User: The target is methyl-accepting chemotaxis protein IV from Gammaproteobacteria: MTHTMQEIATSSQKIGDIISVIDGIAFQTNILALNAAVEAARAGEQGRGFAVVAGEVRNLASRSAQAAKEIKGLIEESVNRVQQGSKLVNNAAATMIDIVSSVTRVNDIMGEIASASEEQQRGLSRLHRLSARWIR
The starting minibinder has 93 residues: MKEKLKQVIAYLEGRIKDIEHVKKVVEKAKKRDKKIIKKLEKKFPDSPLAKALIKQEKKVLKLYDKIEKILDKEEKQLEELKKAVEEKLEEMS

In silico complex, binder last:
């Protein structure tokens, strides 16, 4: 249970790190595509088609940054909910251990009561035999 | 304590659902990347600028693949944990 929660937190951190790299690449790609669009515009008719595709790459870079932000938000919100669930499971497990310990103590007390009752029975039987001898 | 275990199951189901949502976002993003790479390769196969853009988008695709692998592993672990909690809840019935 706790081990799995630690792995989930580690996985979420790794995804966050990967997202940071994606953001960096998106920024670099945006600049590269801008430079490519400028070079294409200087080439006239031949460059016009490339400039359109370079604009599409810049749009993609913006959408990649947006996707990274969405992924980060979903993952962070979800980690918080799973951590709450882990606390509930740990509390439930601790309560179960307390219940078992209490039942064990009751069984031990019942054994002591049974042993004391056996000693009382033997004592009464002994007294009963002595009394019967004296009355005869 | 029965109610607390049901709440845990609901939280785990919610996380699994969020993982599936993130997988869909990643899949859509990968599809857009692949489409642009294909267009650049087809229309501008000899352009050094196109090759540089393709290289950048291929790096992003590899990073999306890594995210998908992490999410697949986490989803499997969550399903196993959910099953364990469900079995404990049944023992209390």
């Amino acid at each position: 249970m706790t081990h799995t929660m630690q792995e989930i937190a580690t996985s979420s951190q790794k995804i966050g790190d990967i997202i940071s790299v994606i953001d960096g690449i998106a920024f670099q790609t945006n600049i590269l595509a801008l430079n490519a669009a400028v070079e294409a515009a200087r080439a006239g008719e031949q460059g016009r088609g490339f400039a359109v595709v370079a604009g599409e790459v810049r749009n993609l870079a913006s959408r990649s940054a947006q996707a990274a932000k969405e992924i980060k938000g979903l993952i962070e919100e979800s980690v918080n909910r799973v951590q709450q669930g882990s606390k509930l499971v740990n509390n439930a497990a601790a309560t179960m251990i307390d219940i078992v310990s209490s039942v064990t103590r009751v069984n031990d007390i019942m054994g002591e009561i049974a042993s004391a009752s056996e000693e009382q029975q033997r004592g009464l039987s002994r007294l009963h035999r002595l009394s019967a001898r004296w009355i005869r | 304590m029965k109610e607390k275990l049901k709440q845990v199951i609901a939280y785990l189901e919610g996380r699994i659902k969020d993982i599936e949502h993130v997988k869909k976002v990643v899949e859509k993003a990968k599809k857009r990347d692949k489409k642009i790479i294909k267009k650049l390769e087809k229309k501008f196969p000899d352009s050094p600028l196109a090759k540089a853009l393709i290289k950048q988008e291929k790096k992003v695709l590899k990073l999306y693949d890594k995210i998908e692998k992490i999410l697949d592993k986490e989803e499997k672990q969550l399903e196993e944990l959910k099953k364990a909690v469900e079995e404990k809840l049944e023992e209390m019935s």
What is the site like?

Model: It is a long helical surface, with hydrophobic target residues such as Ile15, Ile22, Phe50 and Val53 among polar ones such as Ser11, Ser78 and Arg81. The binder lays two helices and their connecting loop along it. All structures and outcomes here are computed, and none is measured.

User: What does Tyr11Phe/Gln56Asn do to the binder?

Model: It is predicted to bind more tightly and becomes the incumbent, the best design so far and the basis for further edits. Without its hydroxyl, the helix 1 ring shifts toward the target's Met5, Val82 and Val89, plausibly a better hydrophobic match. On helix 2, the shorter Asn56 hydrogen-bonds to target Thr29 instead of Gln28. Either edit could be responsible.

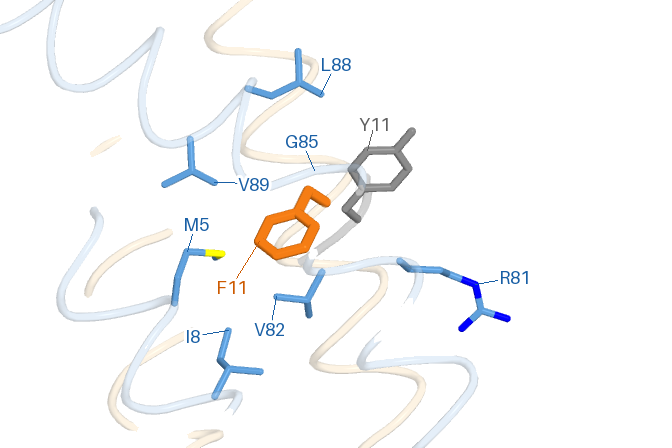
Tyr11Phe near target Met5, Val82 and Val89, with the old side chain gray, the new one orange and target residues blue. These views use one predicted model apiece and draw its polar contacts as dashes; a bond that most other predictions lack is treated as absent in the text.

User: What about Asp18Ile/Glu74Leu?

Model: Predicted affinity decreases sharply, and no reliable pose emerges. In the incumbent, Asp18 on helix 1 forms a hydrogen bond with target Ser78 and a salt bridge with Arg81, while Glu74 on helix 2 lies against target Ile8. Both carboxylates disappear together, so the cause is unresolved.

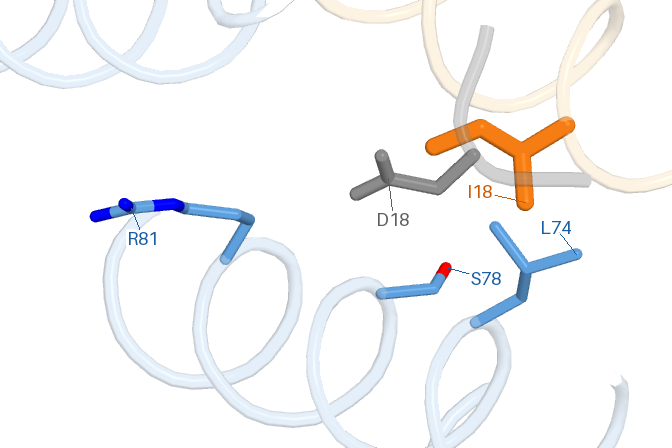
Asp18Ile with target Leu74, Ser78 and Arg81.

User: And Asp18Ile/Val22Met?

Model: This ranks about level with the incumbent, which stays. Ile18 trades polar bonds for packing against the target's Leu74, Glu77 and Ser78. Met22, also on helix 1, touches target Ile75 instead of Ile71. Asp18 is therefore replaceable in this setting, which casts suspicion on Glu74Leu.

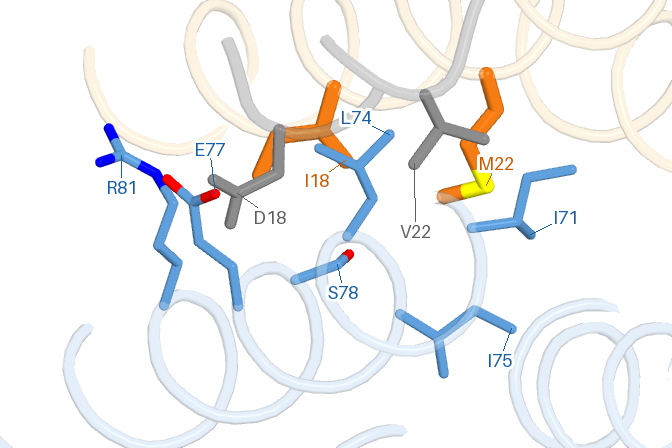
Asp18Ile/Val22Met with target Ile71, Leu74, Ile75 and Ser78.

User: How does Leu49Ser/Glu74Leu fare?

Model: It is predicted to destabilize the complex greatly. The small, polar Ser49 on helix 2 keeps target Phe50 but loses Ala36. Leu74 still meets target Ile8, yet the binder's Arg15 loses its hydrogen bonds to target Ser12 and Ser78. Both lost packing and disturbed polar contacts may contribute.

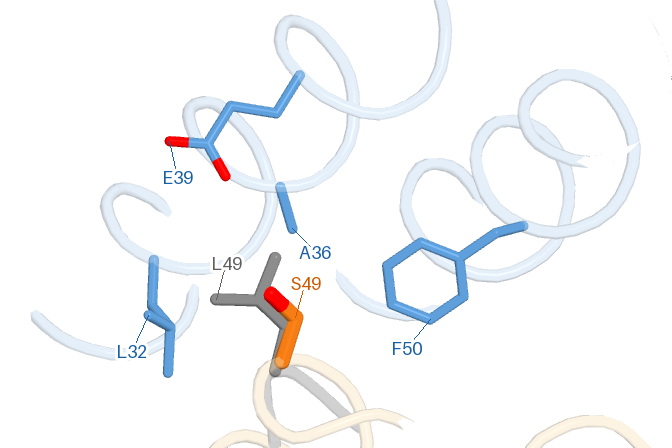
Leu49Ser with target Ala36 and Phe50.

User: What happens with Met1Lys/Ile67Leu/Leu78Ser?

Model: The variant ranks far lower. Lys1 gives up the N-terminal contact with target Thr95. On helix 2, Leu67 keeps target Ile15 but exchanges Ile18 and Ile19 for Ile71, while position 78 remains peripheral. Altered branching at 67 may spoil the fit, though no edit is isolated.

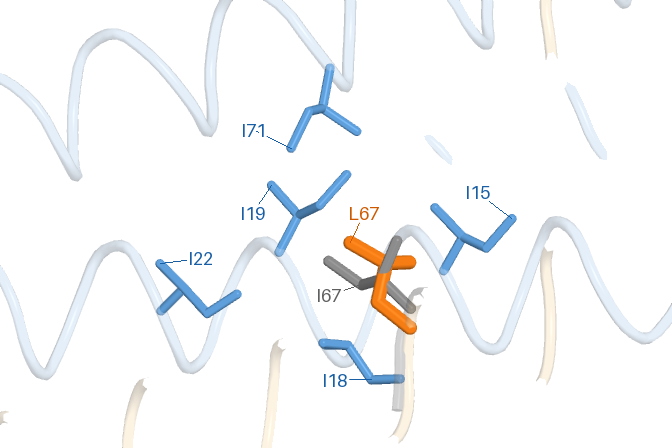
Ile67Leu with target Ile15, Ile18, Ile19 and Ile71.

User: And Ile67Val/Ile70Gln?

Model: Binding is predicted to weaken greatly. The shorter Val67 retains target Ile18 but no longer reaches Ile15 or Ile19. One turn along, Gln70 hydrogen-bonds to target Ser11 and still touches Ile15. That bond apparently cannot repay the thinner hydrophobic cover.

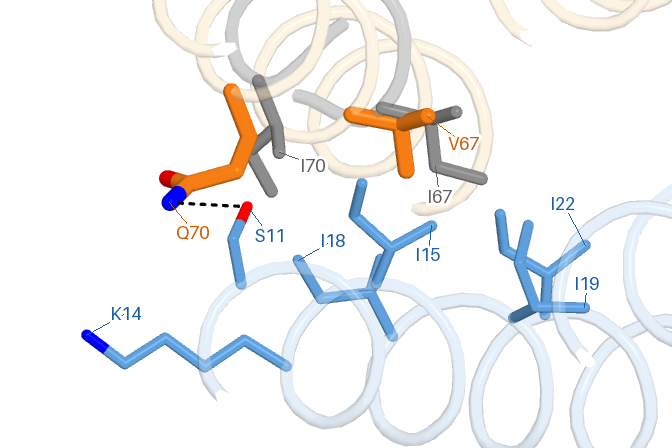
Ile67Val/Ile70Gln with target Ser11, Ile15, Ile18 and Ile19.

User: What does Phe44His/Leu78Ile do?

Model: Predicted affinity decreases. The binder's loop residue Phe44 covers the target's Gly49, Phe50 and Val53, whereas the smaller, more polar histidine keeps only Phe50. Ile78 packs against target Ile8, so the loop edit looks the likelier cause.

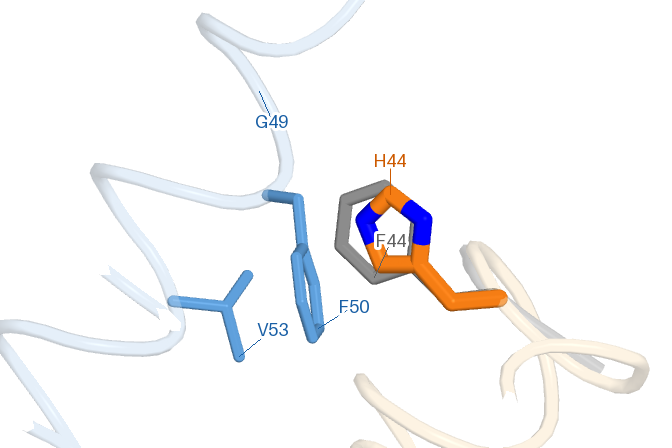
Phe44His with target Gly49, Phe50 and Val53.

User: How about Leu53Phe/Val60Leu?

Model: It is predicted to bind more weakly. Both helix 2 residues grow and gain neighbors: Phe53 adds target Thr29, and Leu60 adds target Ile22. Farther away, the binder's Asp18 loses target Ser78. The extra bulk may shift how the binder sits.

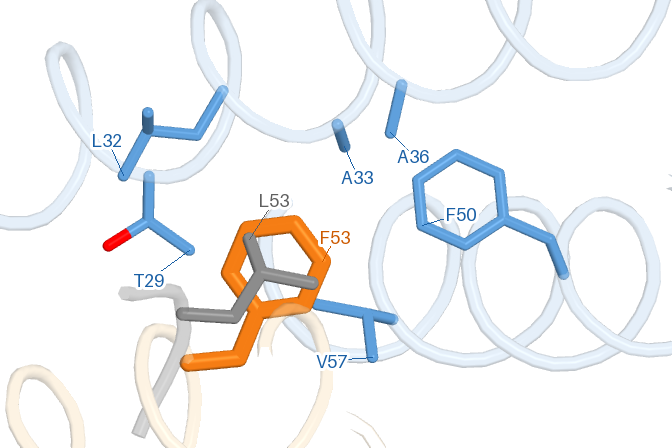
Leu53Phe with target Thr29, Leu32, Ala33 and Val57.

User: And Ala50Tyr/Ile67Leu?

Model: This ranks lower than the incumbent. Tyr50 on helix 2 touches only target Phe50, as alanine does, while the binder's Leu49 loses that contact. Leu67 again lets go of target Ile18 and Ile19, suggesting that isoleucine's shape matters here.

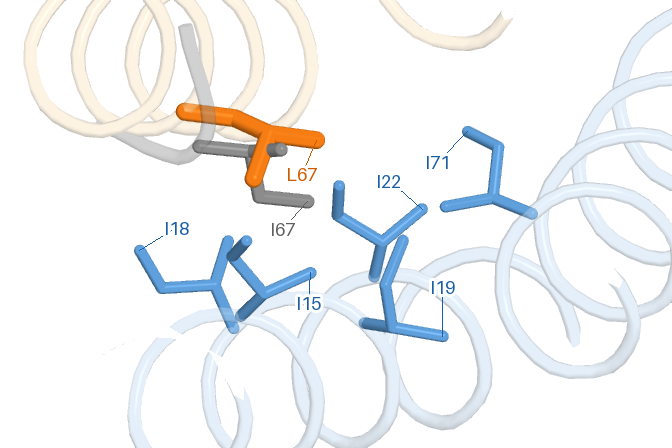
Ile67Leu with target Ile15, Ile18 and Ile19.

User: What comes of Leu40Ile/Leu49Phe?

Model: The pair is predicted to destabilize the complex. Ile40 on helix 1 adds target Val57, and Phe49 adds target Leu32, but the binder's Ile36, Lys39 and Ala50 lose contacts. Reshaping this hydrophobic cluster may displace its other members.

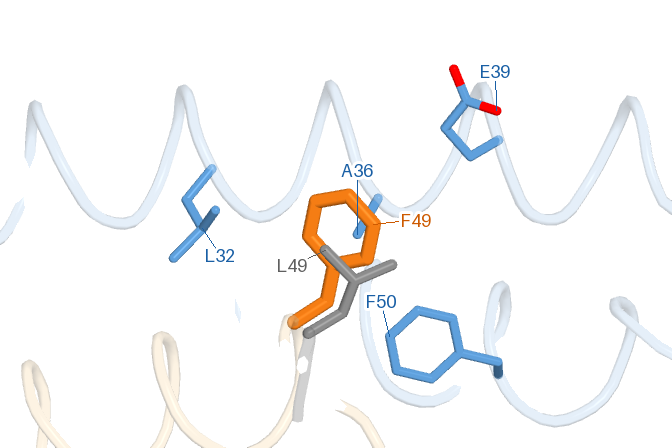
Leu49Phe with target Leu32, Ala36 and Phe50.

User: What about Asp18Thr/Glu74Leu?

Model: It ranks much lower, with no dependable placement on the target. Threonine could hydrogen-bond but cannot replace the salt bridge to target Arg81. Glu74Leu again accompanies a large loss, although it never appears alone.

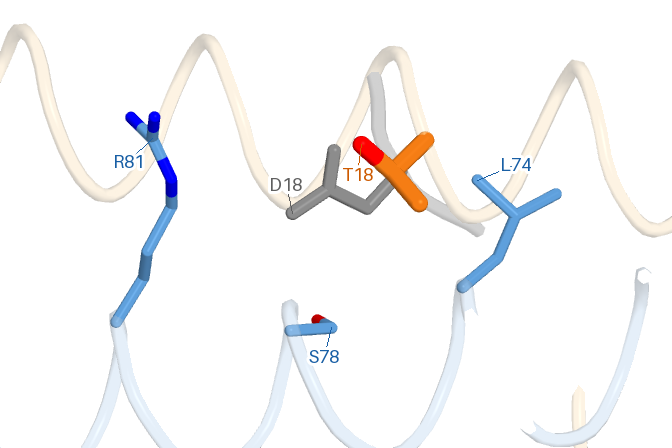
Asp18Thr with target Leu74, Ser78 and Arg81.

User: And Leu53Phe/Glu57Lys?

Model: Predicted affinity decreases steeply. Phe53 leaves the target's Leu32 and Ala33 for Thr29 and Ala61. Lys57, a charge reversal on helix 2, swaps packing on target Leu60 for a hydrogen bond to Ser64. Both variants with Phe53 lose ground, hinting that the ring is too bulky.

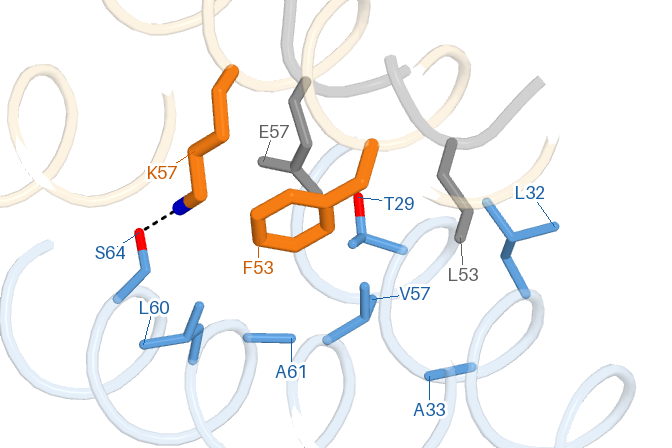
Leu53Phe/Glu57Lys with target Leu32, Ala33, Leu60 and Ser64.

User: How does Ile67Phe/Leu71Ile do?

Model: It is predicted to bind far more weakly, and its pose is uncertain. Both original helix 2 residues rest on target Ile15. A rigid ring beside a newly beta-branched residue may fit poorly, but no trustworthy contacts confirm that.

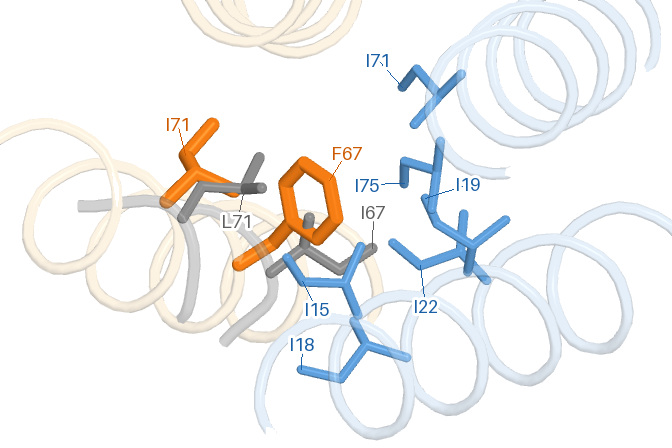
Ile67Phe/Leu71Ile with target Ile15, Ile18 and Ile19.

User: What about Lys39Glu/Leu78Arg?

Model: Predicted affinity is essentially unchanged, so the incumbent stays. On helix 1, Glu39 keeps target Val53 but turns a salt bridge with target Glu56 into a like-charge encounter. Arg78 only grazes the target. The contacts do not explain why the reversal is tolerated.

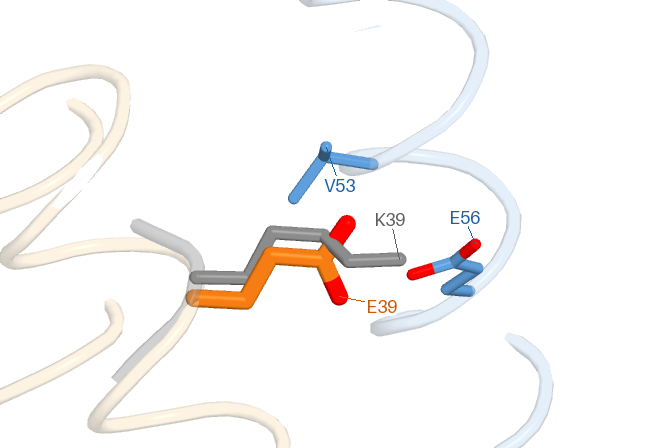
Lys39Glu with target Val53 and Glu56.

User: And Ser47Arg/Tyr64Phe?

Model: This is predicted to strengthen binding and becomes the incumbent. In the loop, Ser47 only brushes target Phe50, whereas arginine lies against it and forms a salt bridge with target Glu39. Phe64 on helix 2 keeps target Ile22 while shedding a hydroxyl, which may suit that nonpolar neighbor. Either could help.

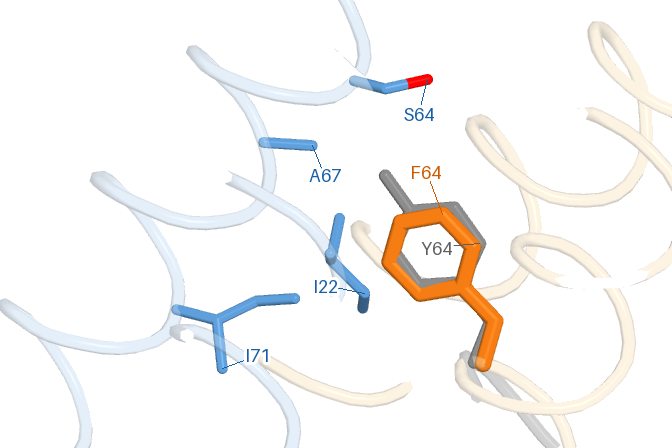
Tyr64Phe with target Ile22 and Ile71.

User: What does Val8Ile/Ile36Met/Val60Glu do?

Model: It is predicted to stabilize the complex, and all three edits carry forward in the new incumbent. On helix 1, Ile8 moves from the target's Val89 and Met96 to its Met1, and the flexible Met36 adds target Glu56 to Val57 and Leu60. Glu60 trades packing on target Ile25 for a hydrogen bond to Ser64. Their separate shares are unknown.

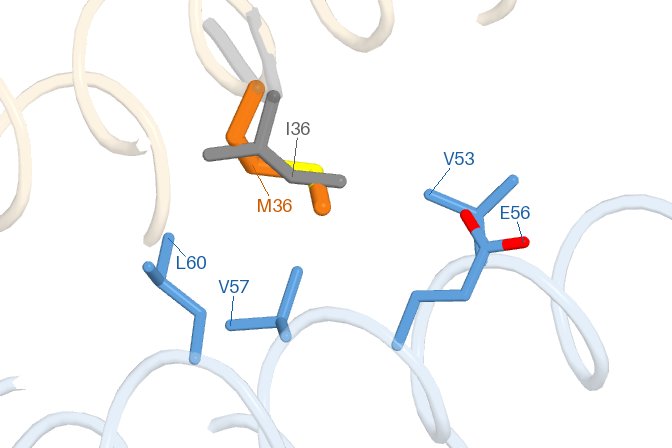
Ile36Met with target Glu56, Val57 and Leu60.

User: How about Asp18Ser/Glu74Tyr?

Model: Binding is predicted to weaken markedly. Ser18 scarcely reaches target Ser78 and cannot form the salt bridge to Arg81. Tyr74 keeps target Ile8 but loses the hydrogen bond that Glu74 makes to Ser11 in this incumbent. Losing both polar anchors probably explains the drop.

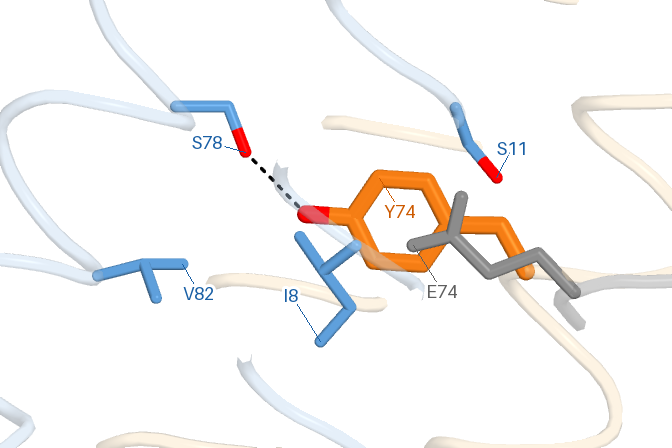
Glu74Tyr with target Ile8 and Ser11.

User: And Leu40Lys/Phe44Lys?

Model: The variant ranks far lower and finds no convincing pose. Leu40 and Phe44 both cover target Val53, with the ring also meeting Gly49 and Phe50. Charged side chains probably suit this nonpolar patch poorly.

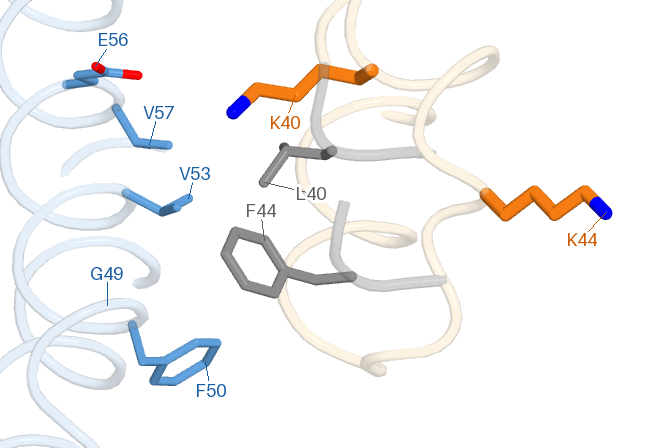
Leu40Lys/Phe44Lys with target Gly49, Phe50 and Val53.

User: What happens with Asp33Ile/Leu53Val?

Model: It ranks about the same, and the incumbent stays. Position 33 on helix 1 hardly meets the target with either residue. Val53 loses target Ala33 but keeps Leu32 and Val57, so a smaller aliphatic side chain seems acceptable.

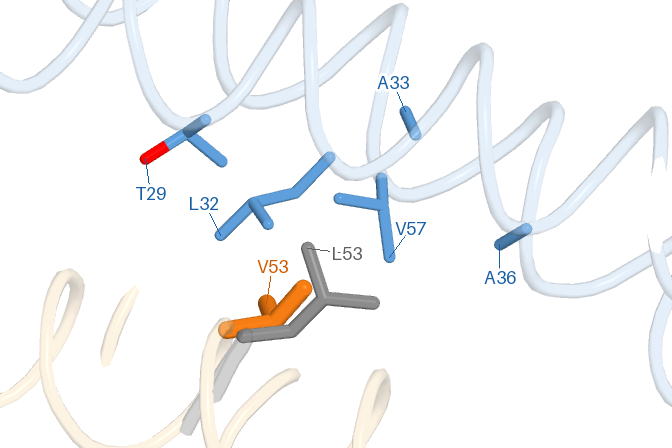
Leu53Val with target Leu32, Ala33 and Val57.

User: Which design is best overall?

Model: The one carrying Val8Ile/Tyr11Phe/Ile36Met/Ser47Arg/Gln56Asn/Val60Glu/Tyr64Phe ranks far higher than the start and has a confidently predicted interface: MKEKLKQIIAFLEGRIKDIEHVKKVVEKAKKRDKKMIKKLEKKFPDRPLAKALIKNEKKELKLFDKIEKILDKEEKQLEELKKAVEEKLEEMS

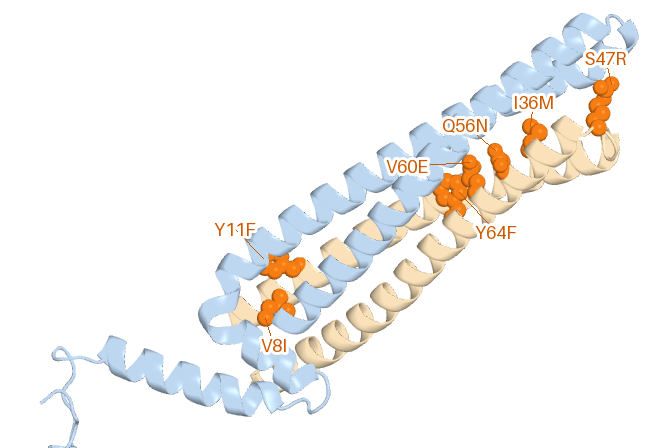
The final complex, with the target pale blue, the binder pale orange and side chains that differ from the start as orange spheres.

User: What does this target want from a binder?

Model: The predictions favor well-fitted hydrophobic side chains, though edits come in groups and single-position lessons are inferences. The binder's Ile67, Ile70 and Leu71 cover the target's Ile15 patch, and every variant replacing Ile67 ranks lower. Binder Leu40, Phe44 and Leu49 cover the patch around target Phe50 and Val53, with leucine or valine at binder position 53 nearby. Binder Phe11, Phe64 and Met36 all arrive in higher-ranking variants.

Polar residues are favored where they have partners: binder Asn56 with target Thr29, binder Glu60 with target Ser64, and binder Arg15 with target Ser12 and Ser78. Binder Arg47 stays against target Phe50, though its salt bridge is absent from the final model. Binder Glu74 is worth keeping, as every variant replacing it ranks far lower, while Asp18 can give way to isoleucine alongside Met22.

The predictions argue against charge at binder positions 40 and 44, aromatic bulk at 49, 50, 53 and 67, and removing the carboxylates at 18 and 74 together.